Interviewer: What is the target?

Designer: It is a DUF1934 domain-containing protein from Ligilactobacillus faecis, possibly just one domain of it. The site is formed mostly by strands, with some loops, and mixes leucines and tyrosines with polar and charged residues.

Interviewer: The target sequence is: MVVKAQEVTITLKTIQTQANDVEEYDLETKGELFQKGETLYLRYEEELEGQTVKTTFKIKDEQLLLTRRERALSSSLDLRPGQLTTTRYQTQYGALYLEVNCLKYTFKRVDEKTGQLKATYELSNGQEILGKYKLRLQFKA

The starting binder, a nanobody of 114 residues, is: QVQLQESGGGLVQAGGSLRLSCAASGSIGRADVAGWYRQAPGKQREFVAISLLGQTSYAGSVKGRFTISRDNAKNTVYLQMNSLEPEDTAVYYCNVLSPVRNYWGQGTQVTVSA

Structure prediction before any mutation:
Amino acid sequence: MVVKAQEVTITLKTIQTQANDVEEYDLETKGELFQKGETLYLRYEEELEGQTVKTTFKIKDEQLLLTRRERALSSSLDLRPGQLTTTRYQTQYGALYLEVNCLKYTFKRVDEKTGQLKATYELSNGQEILGKYKLRLQFKA
Amino acid sequence: QVQLQESGGGLVQAGGSLRLSCAASGSIGRADVAGWYRQAPGKQREFVAISLLGQTSYAGSVKGRFTISRDNAKNTVYLQMNSLEPEDTAVYYCNVLSPVRNYWGQGTQVTVSA
């Protein structure tokens, strides 16, 4: 059963640390918020160089599943605190994978239309840590 | 925010070779996927190649002729294009991405004459 979507402003910030290098990514956009069962959905679209890129966050108390889809490539990030998961990059010609270790995860809502998710995670190839990430996702109407 | 800039495009005869470069204004993460895409006039952008830690995937139409590579010390992604055909004519775009990050270049024109 799908609840009616609510327009929200989405703010996404990530900080990548790799050795001594720090890179910040910031996005602010309009998107949709809706609830289906215990899962909160937050999604938006971007027009990049003549392509539509669709991004969906599926948010639970202790899990974020992020997917990003465009015509030729999809990717996913599965953050579950205290668990090893995978990031997947899927094409019609095969998939590429990395291991994900989510170290910290908090999700707080002020009300039905306003909330904040923070996560800290590492990406690895199963043998070494390739990068460390801090993610902050905010939405409000 | 990382900016990507492609170079190395141009006009080449069929059967020839070109090497495209994509320079990043900041560090490309070891866990970031590097990729090349192309768009011919009047067509949708299509997948060419991606690379992640020695893993690669190529479109069937370019497999065996094109090679993606990267030099992390130079923050640069490459596409070696051999045995070029007129059908390879397009604007080629560099991409660096992760599930939460997505950077595109401005594109470089490749024109392959018969």

How should we read the results?

Designer: All structures and outcomes here are model predictions, so experiments might show something different. Numbering is sequential along each chain, with no antibody scheme. Each candidate is built on the incumbent, the best design so far, and compared with it.

Interviewer: Does pairing R101T with Y103G weaken or strengthen binding?

Designer: It greatly weakens predicted binding, and no reliable complex emerges. In the starting binder's CDR3, Arg101 hydrogen-bonds to the target's Gln16 and, through its backbone, to Arg68. Both Arg101 and Tyr103 rest against the target's Tyr25. Shortening both side chains may strip away that cover, but their effects cannot be separated.

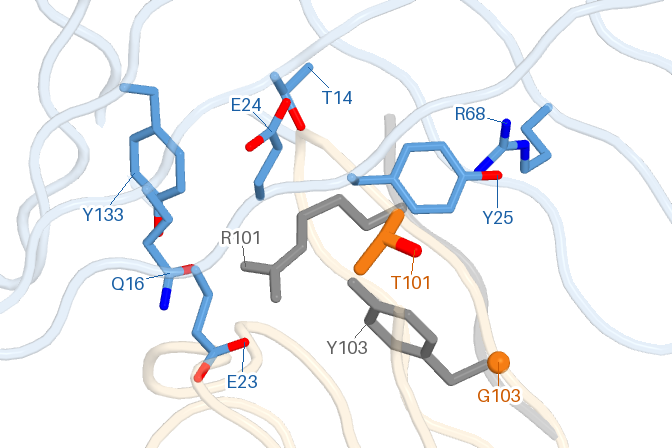
R101T and Y103G, overlaid on the earlier pose near Gln16, Tyr25 and Arg68, with old side chains gray, new ones orange and target residues blue. Here and below, any dashes link polar atoms that lie close in one sampled model; the text counts only contacts that most of the models share.

Interviewer: Does a candidate with A31G and S98T bind less or more avidly than the incumbent?

Designer: More avidly, by prediction, so both substitutions carry forward. In CDR1, Ala31 sits against the target's Leu123 and Leu130, which Gly31 only brushes. In CDR3, Thr98 grazes the target's Arg68 and Tyr89, much as serine does. Elsewhere, the binder's Gln55 gains a hydrogen bond to the backbone of target Tyr97, and its Leu53 and Asn102 gain contacts, while its Gln1 and Arg45 lose some. The binder may settle differently, but neither substitution can take the credit alone.

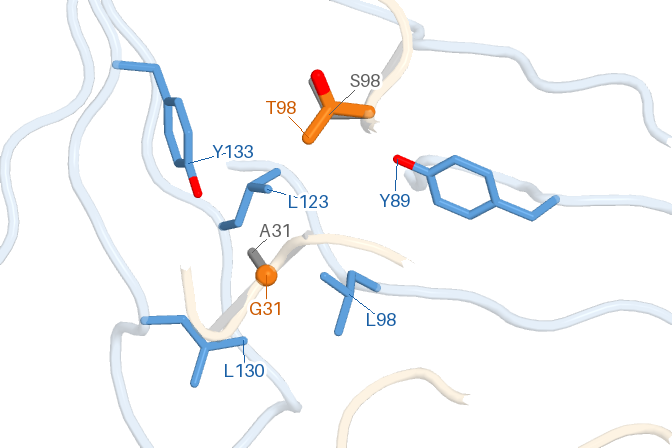
A31G and S98T, with the target's Tyr89, Leu123 and Leu130.

Interviewer: Would R30I outcompete the incumbent?

Designer: No, it is predicted to lose badly, with no dependable binding arrangement. Arg30 in CDR1 forms a salt bridge with the target's Glu128 and lies against Leu130. Isoleucine could offer a greasy surface to the leucine, but has no charge for the glutamate.

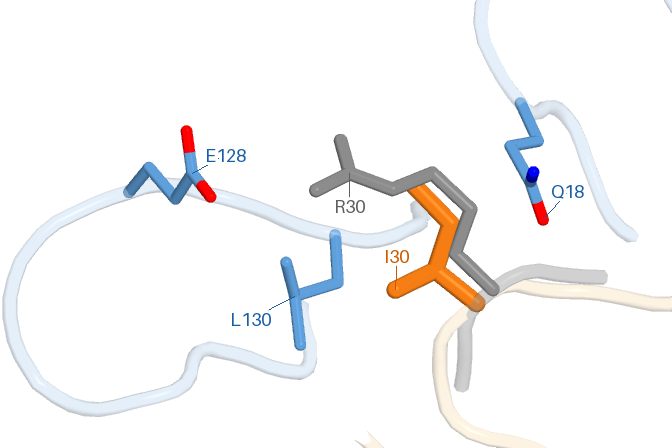
R30I, with the target's Gln18, Glu128 and Leu130.

Interviewer: Does R30L weaken or strengthen binding?

Designer: It sharply weakens modelled binding, again leaving the complex uncertain. Leucine branches farther from the backbone than isoleucine and fares as poorly. That suggests the trouble is losing arginine's reach and its charge pairing with the target's Glu128.

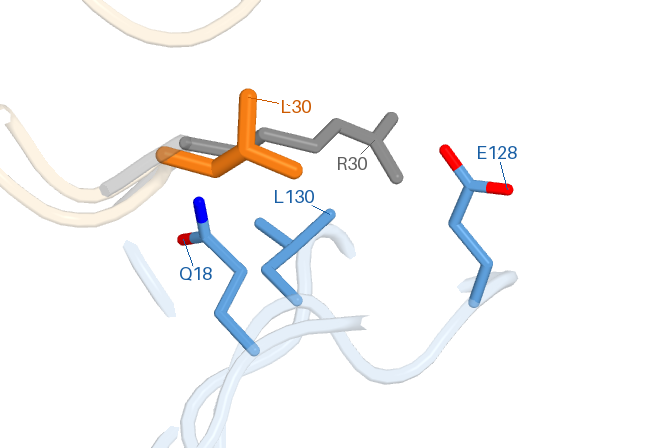
R30L beside the target's Gln18, Glu128 and Leu130.

Interviewer: Is the L97V candidate a less or more avid binder?

Designer: More avid, the predictions say, and it becomes the incumbent. At this CDR3 position, valine keeps leucine's contacts with the target's Leu73 and Tyr89. The binder's Leu53 and Asn102 actually lose their recently gained contacts, so the contacts do not explain the improvement. A smaller hydrophobic group may simply fit more comfortably.

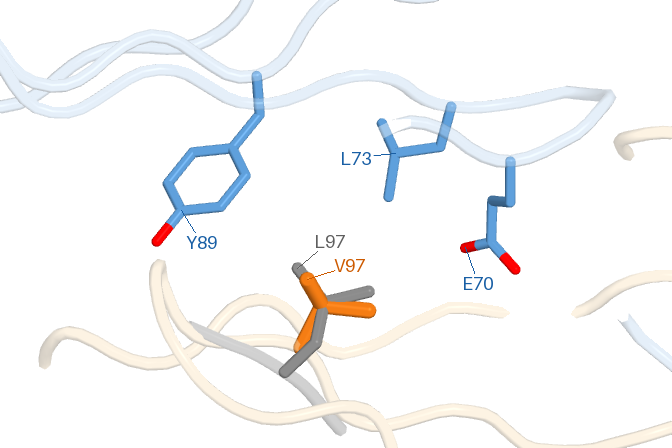
L97V, with the target's Glu70, Leu73 and Tyr89.

Interviewer: Would V97F outcompete that incumbent?

Designer: No, it is expected to lose, so valine stays. The ring retains the target's Leu73 and Tyr89 and also reaches Arg68, Glu70, Ser74 and Ser75. The binder's Thr98 and Arg101 gain hydrogen bonds, but its Val100 loses contact with target Tyr25 and a backbone bond to Arg68. I infer that bulk displaces the loop, which fits the preference for valine over leucine too.

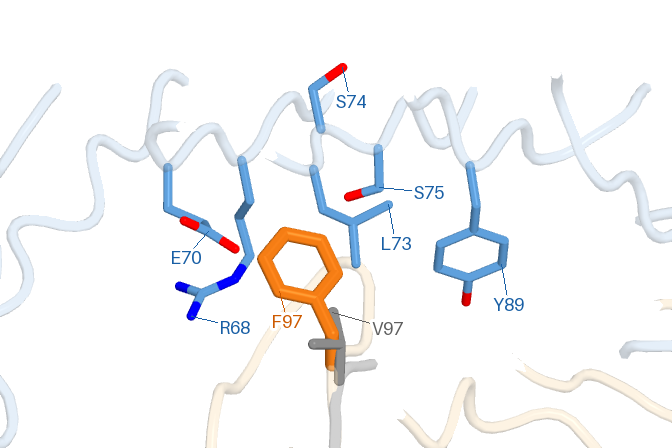
V97F among the target's Arg68, Glu70, Leu73, Ser74, Ser75 and Tyr89.

Interviewer: Does S51P weaken or strengthen binding?

Designer: It weakens it severely in the prediction, which yields no trustworthy complex. Ser51 in CDR2 only skims the target's Leu96, but its neighbors Ile50 and Leu52 belong to the interface. Proline restricts the backbone and removes an amide hydrogen, so it may distort the segment that presents them.

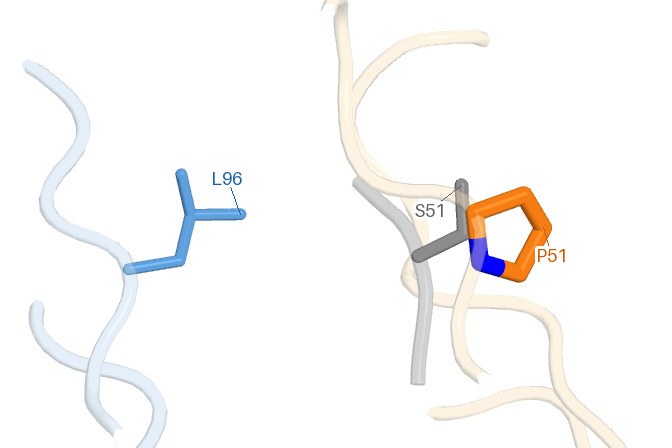
S51P near the target's Leu96.

Interviewer: Does the R101M candidate bind less or more avidly?

Designer: Less avidly, as modelled. Methionine preserves arginine's contact with the target's Tyr25, and the binder's Ser27 even gains a backbone hydrogen bond to Glu23. No lost contact accounts for the decline. Arginine's positive charge may suit the target's nearby acidic residues, although that is only an inference.

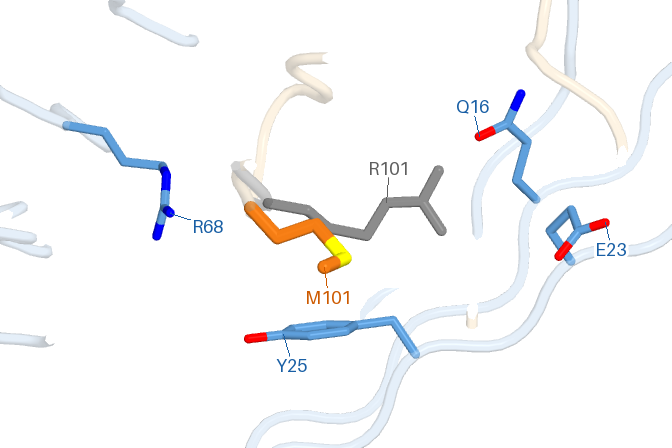
R101M, with the target's Gln16, Glu23, Tyr25 and Arg68.

Interviewer: Would L52I together with Y103F outcompete the incumbent?

Designer: No, the pair is predicted to fall far behind, without a credible bound structure. Leu52 in CDR2 nestles among the target's Tyr89, Leu96, Tyr97 and Leu98, whereas the binder's Tyr103 has no consistent target contact in this incumbent. Isoleucine's different branching could spoil that fit, but removing the tyrosine hydroxyl might also matter.

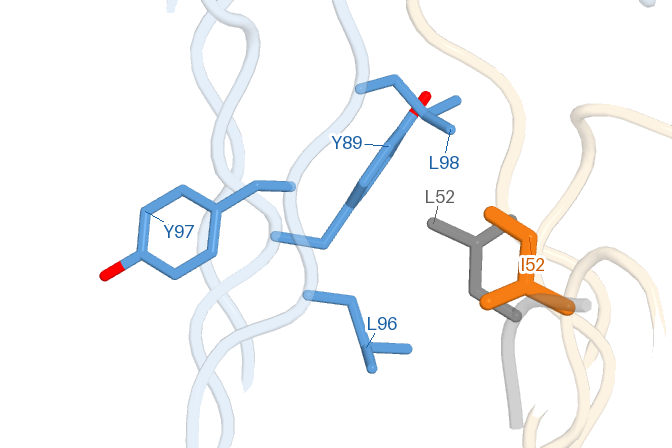
L52I, with the target's Tyr89, Leu96, Tyr97 and Leu98.

Interviewer: Does P99A weaken or strengthen binding?

Designer: It greatly weakens computed binding, and the binder's placement becomes unreliable. Pro99 in CDR3 leans on the target's Leu77. Alanine offers less hydrophobic surface and frees the backbone, so the loop may lose both a contact and its shape.

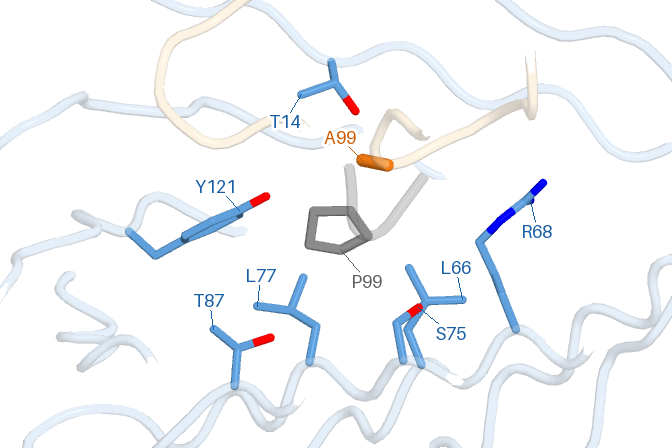
P99A, with the target's Leu66, Arg68 and Leu77.

Interviewer: Does S57V make the binder less or more avid?

Designer: More avid, by prediction, and this candidate takes over as incumbent. Ser57 in CDR2 hydrogen-bonds to the backbone of the target's Tyr93. Valine gives that up and fits against Tyr93, Gly94 and Leu96, while the binder's Leu52 loses touch with target Tyr97. Covering this nonpolar patch seems to be worth more than a hydrogen bond that water could also supply.

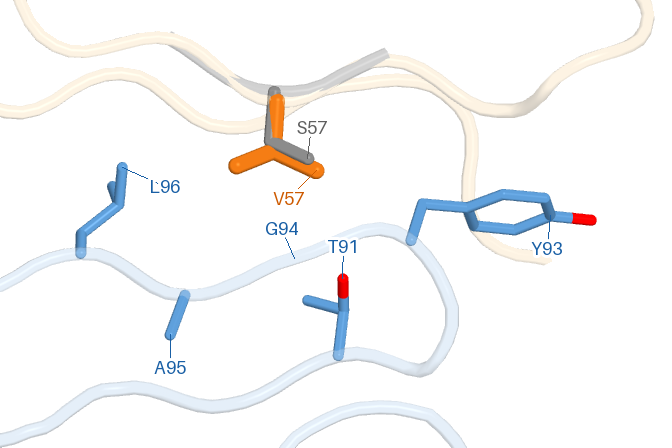
S57V, with the target's Tyr93, Gly94 and Leu96.

Interviewer: Would S51W outcompete the new incumbent?

Designer: No, it would be expected to lose. For all its size, tryptophan makes only the same glancing contact with the target's Leu96 as serine, and the neighboring binder residue Leu52 loses its contact with target Tyr89. As with proline, the likely problem is a disturbance of CDR2 itself.

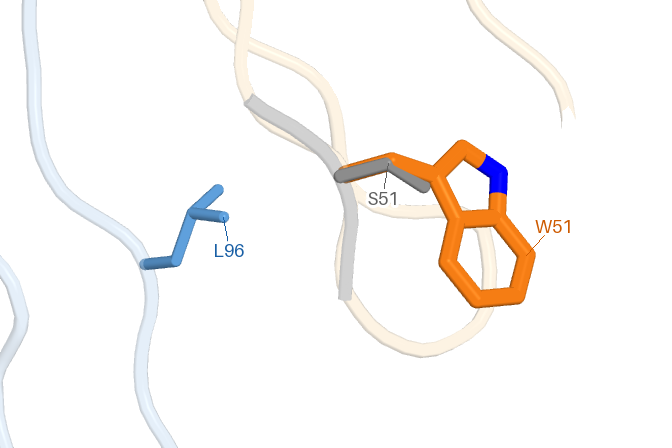
S51W near the target's Leu96.

Interviewer: With Val57 now in place, does P99A weaken or strengthen binding?

Designer: It again weakens predicted binding by a wide margin. This time there is a structure to inspect, and Ala99 meets the target's Tyr133 where proline meets Leu77. The binder's Val97 also loses target Leu73, and its Asn102 loses a hydrogen bond to Arg68. Those changes support the idea that proline holds CDR3 in position.

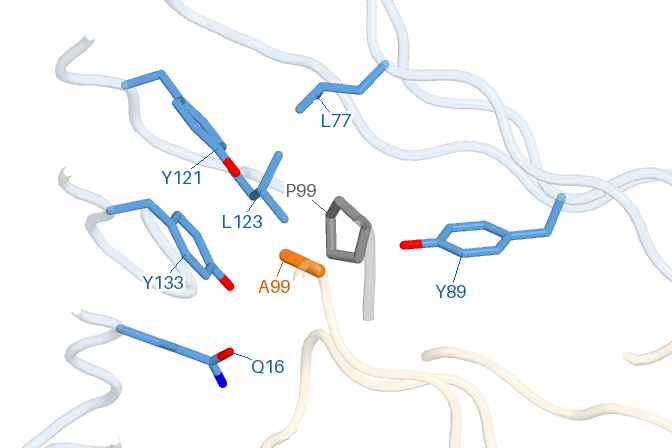
P99A, with the target's Leu77, Tyr89 and Tyr133.

Interviewer: Does the S27H candidate bind less or more avidly?

Designer: About equally, as modelled, so the incumbent stays. Ser27 in CDR1 hydrogen-bonds to the target's Asp21. Histidine keeps such a bond and lays its ring against the same residue, with no evident benefit.

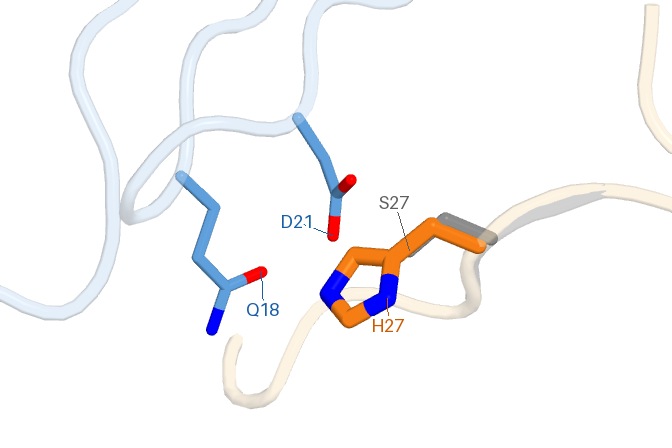
S27H, with the target's Gln18 and Asp21.

Interviewer: Would L52F outcompete the incumbent?

Designer: No, it is predicted to lose heavily, and no convincing complex forms. The binder's Leu52 fits among the target's Tyr89, Leu96 and Leu98. Phenylalanine is also hydrophobic, but larger and flat, so shape probably matters here. That agrees with the isoleucine result, though this candidate is the one that isolates the position.

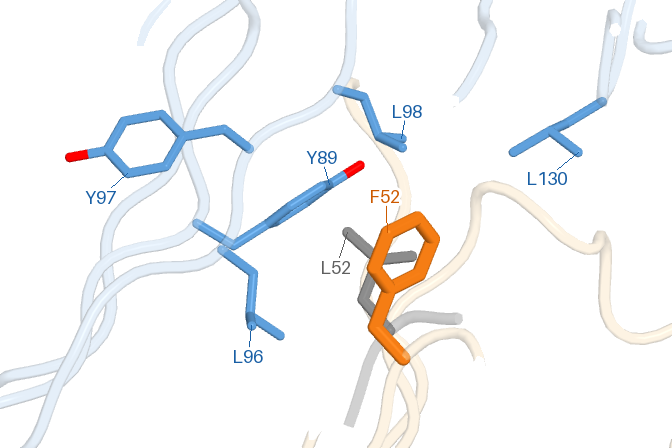
L52F, with the target's Tyr89, Leu96 and Leu98.

Interviewer: Does S27Y weaken or strengthen binding?

Designer: Neither; predicted binding is about steady, and serine remains. Tyrosine trades the hydrogen bond to the target's Asp21 for contact across Gln16, Gln18, Asp21 and Glu23. Taken with histidine, this suggests a tolerant position where covering more polar surface brings little.

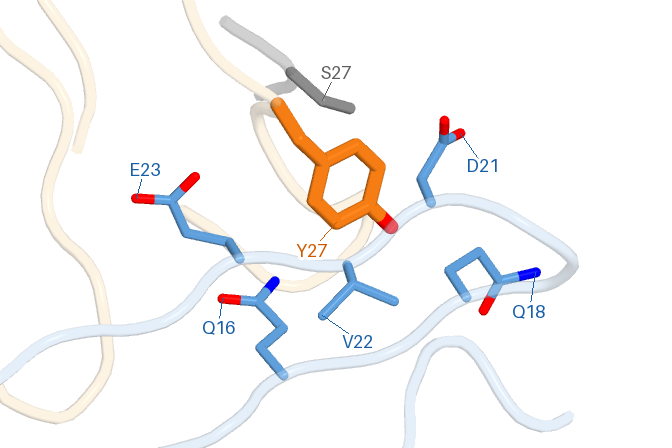
S27Y, with the target's Gln16, Gln18, Asp21 and Glu23.

Interviewer: Does a candidate with G31D and V100F bind less or more avidly?

Designer: Less avidly, in the prediction, so neither substitution is kept. Where Gly31 makes only light contact, aspartate hydrogen-bonds to the target's Gln16, Gln18 and Tyr133 and presses against Leu123 and Leu130. Phe100 keeps valine's contacts with the target's Leu12 and Thr14 and its backbone bond to Arg68, adding Tyr25, Leu66, Leu77 and Leu135. Burying a charge beside leucines could be costly, or the ring could crowd CDR3, but the pair cannot tell us which.

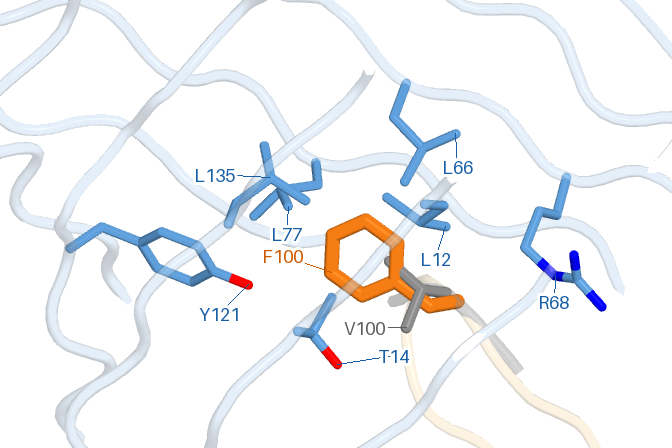
V100F, with the target's Leu12, Thr14, Leu66, Arg68, Leu77 and Leu135.

Interviewer: Which design comes out best overall?

Designer: The one carrying A31G, S57V, L97V and S98T. It is predicted to bind far better than the start, with a confidently modelled interface.

Its sequence is: QVQLQESGGGLVQAGGSLRLSCAASGSIGRGDVAGWYRQAPGKQREFVAISLLGQTVYAGSVKGRFTISRDNAKNTVYLQMNSLEPEDTAVYYCNVVTPVRNYWGQGTQVTVSA

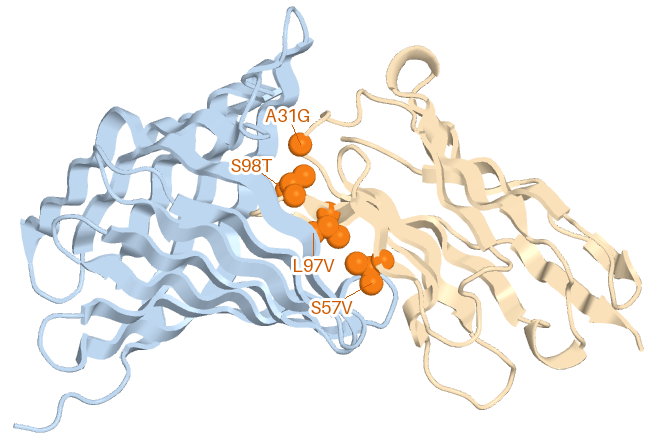
The final complex, with the target pale blue, the binder pale orange and side chains that differ from the start as orange spheres.

Interviewer: What does this target want from a binder?

Designer: The predictions favor closely fitting hydrophobic side chains. In CDR2, that means Leu52 against the target's Tyr89, Leu96 and Leu98, and Val57 against Tyr93, Gly94 and Leu96, with a small serine at 51. In CDR3, they favor compact Val97 against the target's Leu73 and Tyr89, and rigid Pro99 against Leu77.

They also favor two binder arginines, Arg30 for its salt bridge to the target's Glu128 and Arg101 beside Tyr25. Gly31 and Thr98 are supported only as a pair, while position 27 accepts serine, histidine or tyrosine. The framework contributes too, with Phe47 on the target's Thr91 and Tyr93 and Trp104 on Leu48, though neither is varied here.

The predictions argue against hydrophobic replacements for those arginines, aromatic bulk at 51, 52 or 97, proline at 51, and alanine at 99. On this surface, extra contacts alone do not bring stronger predicted binding.